The target is an IPExxxVDY family protein from a Flavobacteriaceae bacterium.

Target sequence: MPVLTLEMPADYALVGIHSSEEDYRLAFLFNQVLKASFVLSKTSLDFKNKTVQFPIFEWENEADYCCQYLIGNKQITNTEQSDGYDLFSGNINTINYLIPEKKKIDFFLKIEGDICDKDLNDFVARINQIPQVVSAYLIDTNTIKSTKNLIF

Starting binder sequence: SARDFSELELKFLRGLLKDLAKENPEIAEEADLDDDDSIAETFERYADELDLDEELRQFRRMLAQ

This is the structural model for those sequences.
């Protein structure tokens, strides 16, 4: 018999999103369709001595006492290598993941605040109605090992 | 003119026109989405008809805030 998991409450809800859009385009679509107010945050998530930066689009929804953050899971860095072999510029492209164990997820939507399960599920359903979104679903945060990368 | 738009704005317009081309065959046939001048010209041609100026304005506000 499967055991209903007693999940420890997270301080936030996490939505995984599959979409081929760029982060700024997805944020724009959310603002149009969901009547959200995402803006490019002055703060980014920085890694590897700030050589890898993940932009954050944020929506401080004061009316519903919640904050939402849209972040891409993948950042590609180009490192030029000029040592030794120099045939065609020596560029190396490295794919960096915010949550490496979830490489197939394109974007995360982190939702902080006092939102009930019904409203959260309704919101995810509205996201799934956006044509440019292939799928969106709630992530069980207990399945993520890299949770420290989502503290910001 | 492509000179009237930043690089990021041209990328936004490219995505917008790509979506519009799915429902507007004339855009699909006329626009060269790999050419920034064609992107700008196509946007300017259809901006009033499809109210695209407001979408660009909202995009600019999202990035400036």

Every structure and effect on binding here is a computed estimate, and none has been measured.

Trial 1 gives the binder proline in place of Glu7 and arginine in place of Lys11. Against the starting design, our reference, is binding increased, decreased or unchanged?

Prediction: essentially unchanged. Both mutations lie in helix 1, where position 7 has no lasting target contact either way. Lys11 only grazes the target's Tyr24, while arginine rests against it and forms a salt bridge with Glu22. The new contacts bring no net gain, so the reference stays.

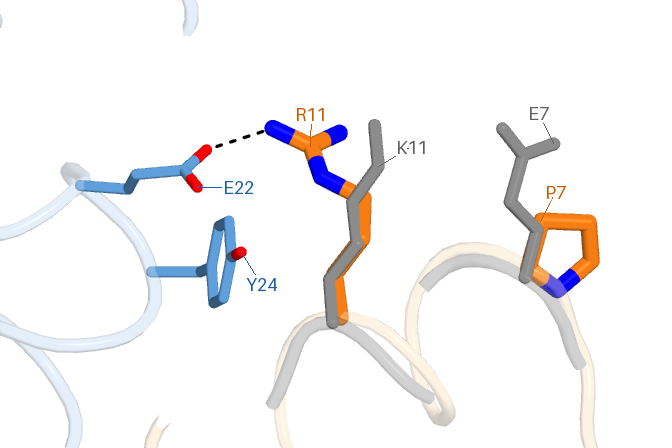
Arginine in place of Lys11 and proline in place of Glu7, with the target's Glu22 and Tyr24; old side chains are gray, new ones orange and target residues blue. Throughout, dashed lines are the polar contacts of just the one model drawn; the text goes by what most predictions agree on, which may be fewer bonds.

Suppose we can only afford variants that improve binding. Does trial 2 qualify, with histidine in place of Phe12 and tyrosine in place of Phe59?

Prediction: it doesn't; binding goes down. Phe12, in helix 1, lies against the target's Phe28, and Phe59, in helix 4, against Tyr24 and Phe28. The variant has no reliable pose. Both replacements add polar atoms, which may suit this aromatic patch poorly.

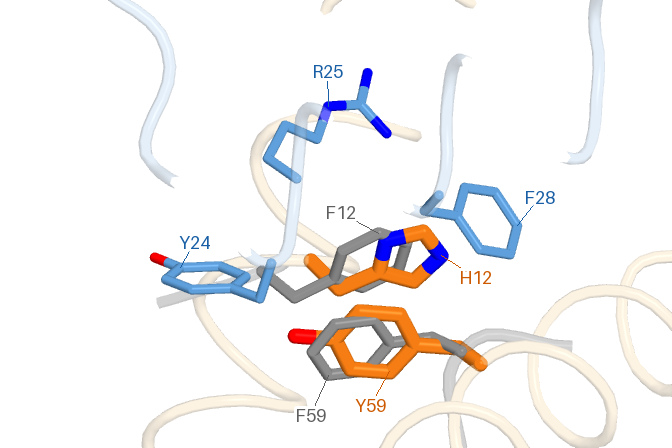
Tyrosine in place of Phe59 and histidine in place of Phe12, with the target's Tyr24, Arg25 and Phe28.

Trial 3 puts methionine in place of Leu63. Should it bind worse than the reference?

Prediction: no, it should bind better. In helix 4, Leu63 touches the target's Leu40 and Phe57, whereas methionine touches Tyr24 and Phe57. Its longer, flexible side chain probably fits more easily between the two rings. This becomes the reference.

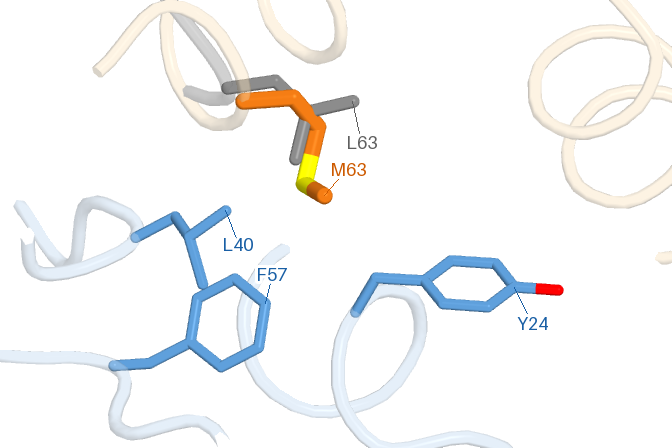
Methionine in place of Leu63, with the target's Tyr24, Leu40 and Phe57.

Trial 4 has methionine in place of Phe12 and tyrosine in place of Leu16. Does that push affinity up or down?

Prediction: down. Met12 keeps the contact with the target's Phe28 and adds Arg25. Leu16, a turn along helix 1, only brushes Arg25, while tyrosine leans on Phe28, as does the binder's Gln58. These added contacts don't explain the loss, and we keep the reference.

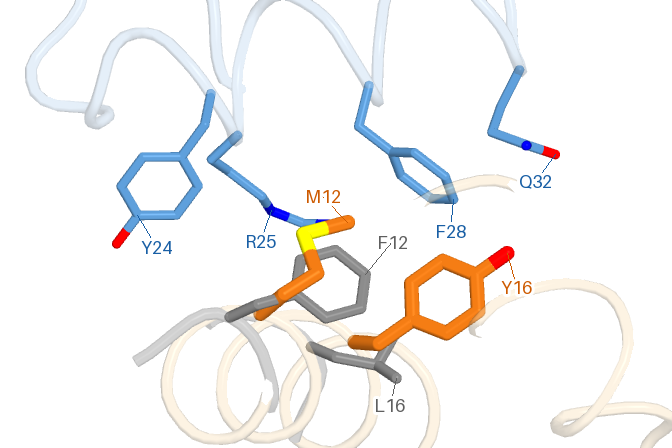
Methionine in place of Phe12 and tyrosine in place of Leu16, with the target's Tyr24, Arg25, Phe28 and Gln32.

Is binding impaired in trial 5, by isoleucine in place of Gly15 and leucine in place of Phe59?

Prediction: yes, impaired. Isoleucine, in helix 1, presses against the target's Arg25, which glycine hardly reaches. Leu59 holds Phe28 but loses Tyr24. Elsewhere, the binder's Lys11 pairs with Glu22, its Phe12 meets Tyr24 and its Gln58 meets Phe28. Losing the ring at 59 may outweigh these gains, though Ile15 could also be responsible.

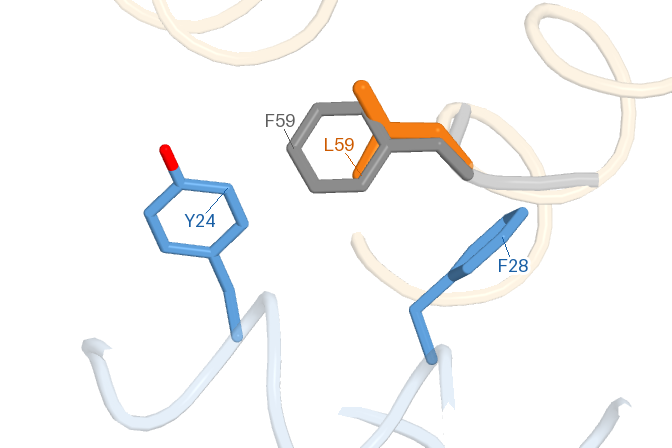
Leucine in place of Phe59, with the target's Tyr24 and Phe28.

Would trial 6, with tyrosine in place of Gln65, bind better or worse than the reference?

Prediction: neither; about the same. At the binder's tail, Gln65 skims the target's loop residues Val39, Leu40 and Lys42. Tyrosine settles against Val39, but that extra nonpolar contact seems worth little, and it is not kept.

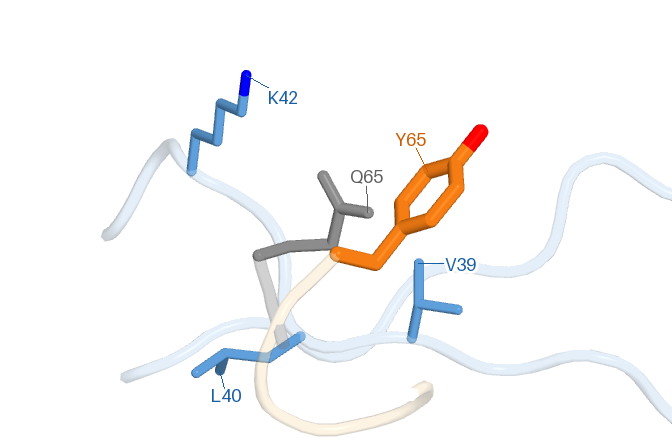
Tyrosine in place of Gln65, with the target's Val39, Leu40 and Lys42.

Trial 7 puts methionine in place of Leu16. Is binding increased, decreased or unchanged?

Prediction: unchanged, or nearly so. Leucine's faint touch on the target's Arg25 gives way to no consistent contact. Apparently neither nonpolar side chain contributes much here, and Leu16 stays.

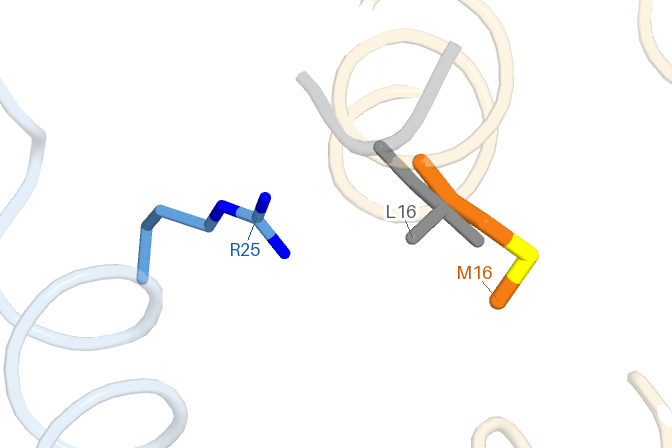
Methionine in place of Leu16, with the target's Arg25.

If only gains in binding earn a place, does trial 8 qualify, with phenylalanine in place of Leu16 and proline in place of Met63?

Prediction: it doesn't; binding falls sharply. No dependable pose emerges. Leu16 has little contact to lose, but Met63 sits against the target's Tyr24 and Phe57. Proline lacks both that reach and the backbone NH a helix uses, making it the likelier cause, though Phe16 is not tested alone.

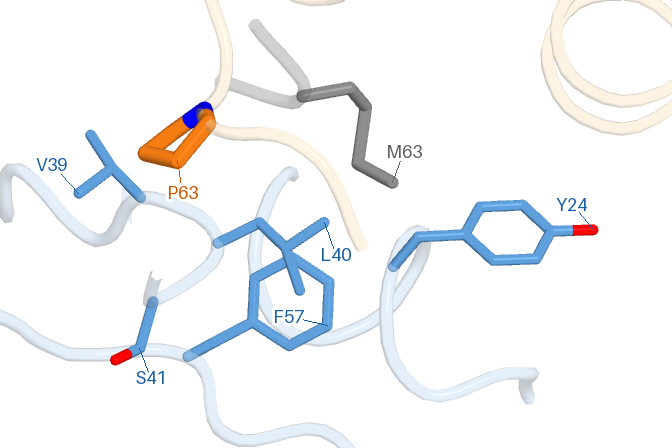
Proline in place of Met63, laid onto the reference's pose, with the target's Tyr24, Val39, Leu40, Ser41 and Phe57.

Trial 9 combines proline in place of Gly15, alanine in place of Phe59 and glutamate in place of Met63. Should it bind worse than the reference?

Prediction: yes, far worse, with no trustworthy pose. Gly15 scarcely meets the target, but proline could distort helix 1. Alanine removes the ring that touches the target's Tyr24 and Phe28, and glutamate brings charge to where methionine meets Tyr24 and Phe57. Any of these might do the damage.

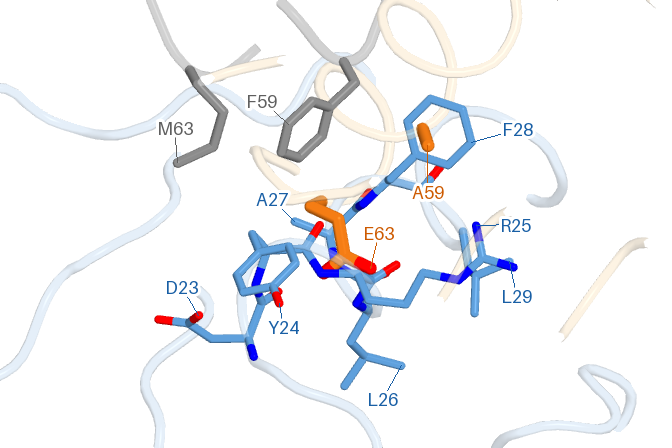
Glutamate in place of Met63 and alanine in place of Phe59, laid onto the reference's pose, with the target's Asp23 through Leu29.

In trial 10 we have tyrosine in place of Leu8, leucine in place of Glu55 and leucine in place of Phe59. Does affinity move up or down?

Prediction: down. Leu8, in helix 1, rests on the target's Tyr24, which tyrosine only grazes. Leu55, in helix 4, touches Phe28 as glutamate does, and the binder's Gln58 joins it. Leu59 again keeps Phe28 and loses Tyr24. Loosening two contacts with Tyr24 is a plausible cause.

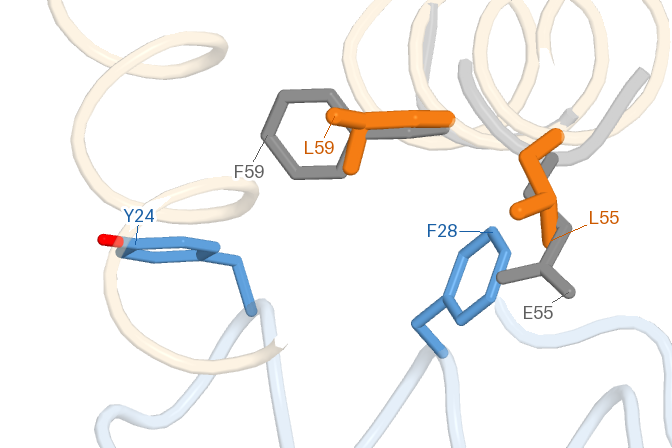
Leucine in place of both Phe59 and Glu55, with the target's Tyr24 and Phe28.

Is binding impaired in trial 11, by aspartate in place of Glu55 and asparagine in place of Gln65?

Prediction: not at all; it's enhanced. Each side chain shortens by one carbon. Asp55 keeps the contact with the target's Phe28 and adds a hydrogen bond to Gln32. Asn65 brushes Leu40 and Lys42 but leaves Val39. The hydrogen bond may explain the gain, though neither mutation is isolated. Both enter the reference.

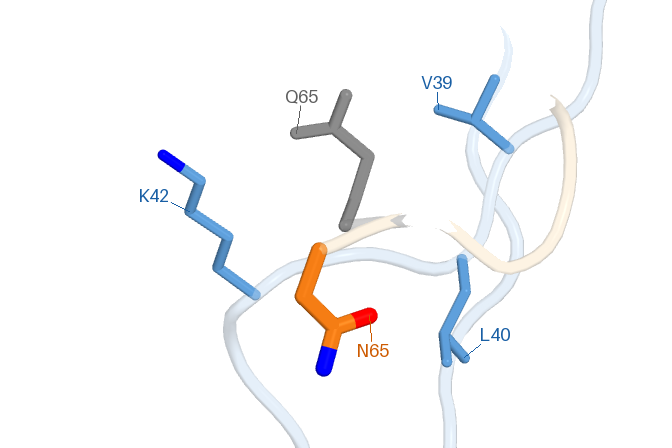
Asparagine in place of Gln65, with the target's Val39, Leu40 and Lys42.

Would trial 12, with aspartate in place of Leu16, bind better or worse than the reference?

Prediction: better. Where leucine hardly touches the target's Arg25, aspartate forms a salt bridge, and the binder's Phe12 now lies against that arginine too. Since methionine made no difference here, a polar partner for Arg25 seems to be what counts. Asp16 is carried forward.

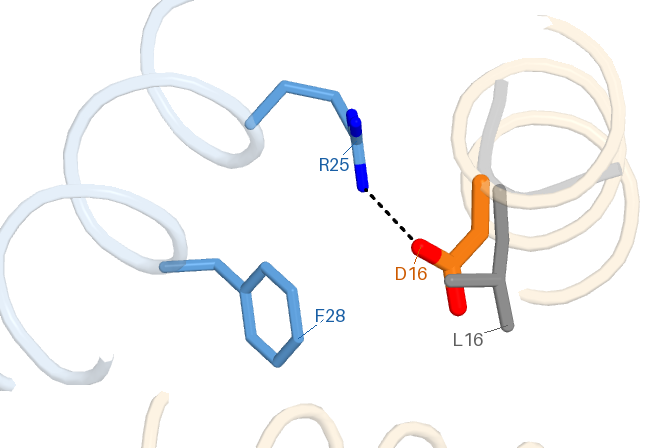
Aspartate in place of Leu16, with the target's Arg25 and Phe28.

Trial 13 puts valine in place of Met63. Is binding increased, decreased or unchanged?

Prediction: decreased. Methionine reaches the target's Tyr24 and Phe57, while valine only skims Leu40 and Phe57. Valine is nonpolar too, but probably too short, which fits methionine's advantage over leucine. Met63 stays.

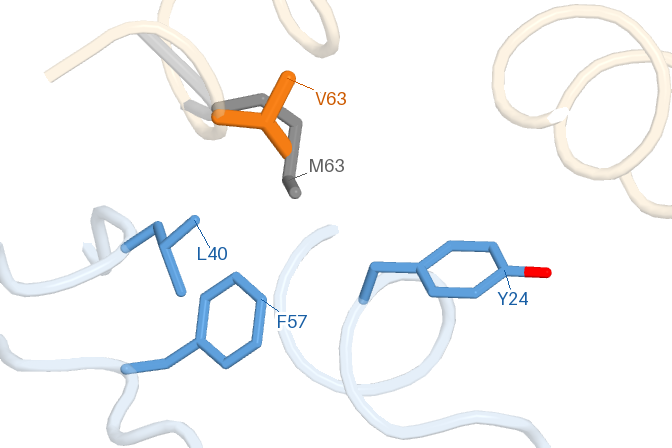
Valine in place of Met63, with the target's Tyr24, Leu40 and Phe57.

Trial 14 brings isoleucine in place of Leu8, alanine in place of Gly15 and glutamine in place of Asp16. On a budget reserved for improved binding, does it qualify?

Prediction: it qualifies; binding goes up. Ile8 preserves the contact with the target's Tyr24. Unlike glycine, Ala15 nestles against Arg25 and makes a backbone hydrogen bond to it; alanine also favors helices. Gln16 trades the salt bridge for a hydrogen bond to Arg25 and reaches Phe28, so a charge seems unnecessary here. All three enter the reference and share the credit.

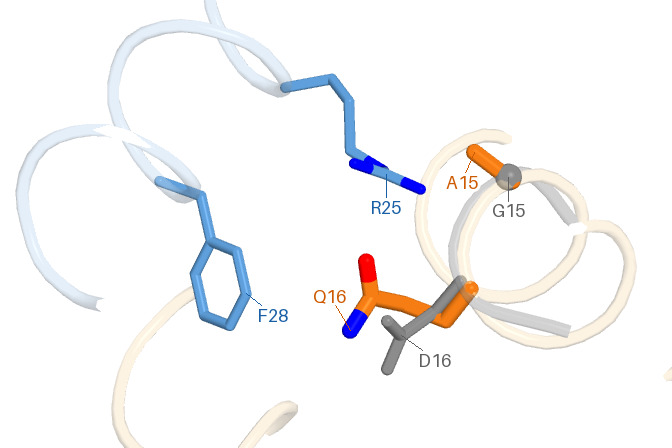
Glutamine in place of Asp16 and alanine in place of Gly15, with the target's Arg25 and Phe28.

Should trial 15 bind worse than the reference, with proline in place of Lys11, valine in place of Ala15 and leucine in place of Asp55?

Prediction: yes, much worse, and the pose is uncertain. Lys11 only grazes the target's Tyr24, but proline may disrupt helix 1. Valine could crowd alanine's close approach to Arg25, and leucine cannot make aspartate's hydrogen bond to Gln32. We cannot separate these effects.

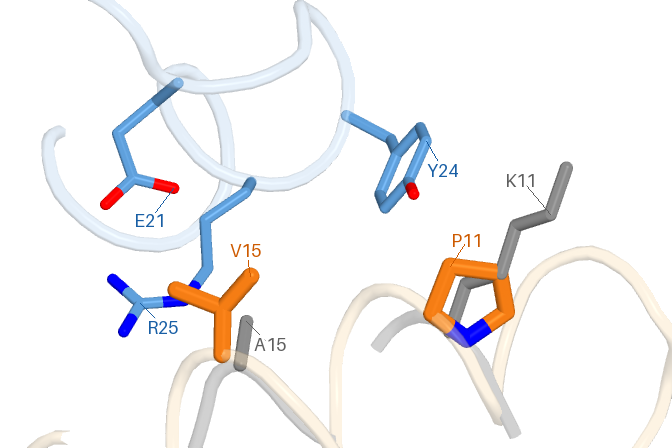
Valine in place of Ala15 and proline in place of Lys11, laid onto the reference's pose, with the target's Glu21, Tyr24 and Arg25.

Trial 16 has methionine in place of Lys11, lysine in place of Phe12 and glutamine in place of Asn65. Which way does affinity go?

Prediction: steeply down, with no reliable pose. Lys11 has little contact to give up, but Phe12 lies against the target's Arg25 and Phe28, and lysine would put positive charge beside that arginine. In the reference, Asn65 now hydrogen-bonds to the backbone of Leu40 and rests on Lys42, a fit the longer glutamine may miss.

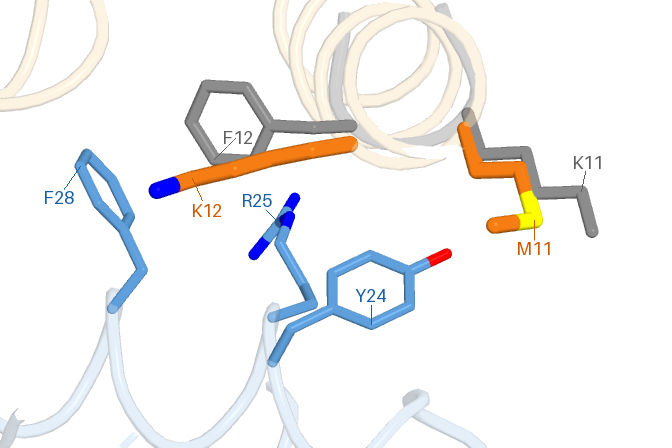
Lysine in place of Phe12 and methionine in place of Lys11, laid onto the reference's pose, with the target's Tyr24, Arg25 and Phe28.

Is binding impaired in trial 17, by alanine in place of Gln58, glutamate in place of Phe59 and leucine in place of Asn65?

Prediction: yes, severely, and no pose is convincing. Gln58, in helix 4, only brushes the target's Phe28. Glutamate swaps the ring resting on Tyr24 for a charge, and leucine's side chain cannot hydrogen-bond to Leu40. Losing Phe59 is a likely contributor, though not proven alone.

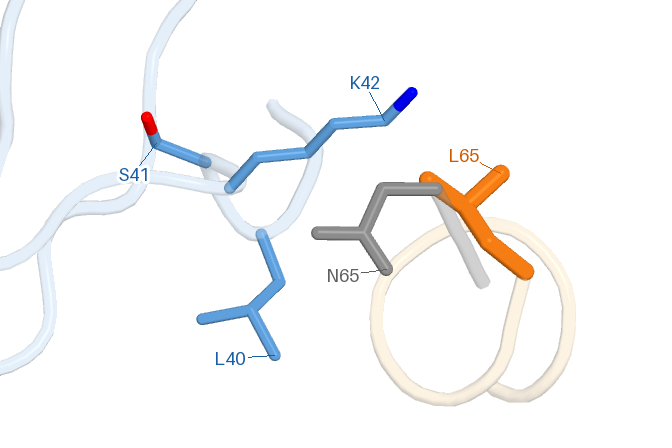
Leucine in place of Asn65, laid onto the reference's pose, with the target's Leu40, Ser41 and Lys42.

The best design overall comes from trial 14 and carries Ile8, Ala15, Gln16, Asp55, Met63 and Asn65. It is predicted to bind far better than the start, with a confidently modelled interface.

Final binder sequence: SARDFSEIELKFLRAQLKDLAKENPEIAEEADLDDDDSIAETFERYADELDLDEDLRQFRRMMAN

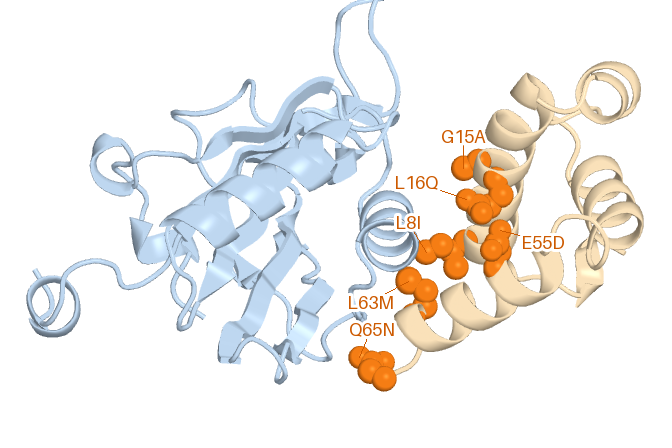
The whole final complex, with the target pale blue, the binder pale orange and side chains that differ from the start as orange spheres.

So what does this target want? The predictions favor nonpolar cover for its Tyr24, Phe28 and Phe57, supplied by the binder's Ile8, Phe12, Phe59, Met62 and Met63. Methionine outperforms leucine and valine at 63. Met62, never mutated, touches all three rings and the target's Ala27, and makes a backbone hydrogen bond with Leu40.

Around that patch, the predictions favor polar partners. The target's Arg25 takes a small alanine at binder position 15, aspartate or glutamine at 16, and a salt bridge from Asp19, which also hydrogen-bonds to the target's Gln132 despite a nearby like charge on Glu21. The binder's Asp55 serves Gln32, and its Asn65 the backbone of Leu40.

They argue against replacing Phe12 or Phe59, putting charge on the aromatic patch, adding branched bulk at 15, or placing proline at 11, 15 or 63, although all these warnings come from combined mutations. Extra contacts alone, as with Arg11 or Tyr65, are no promise of a predicted gain.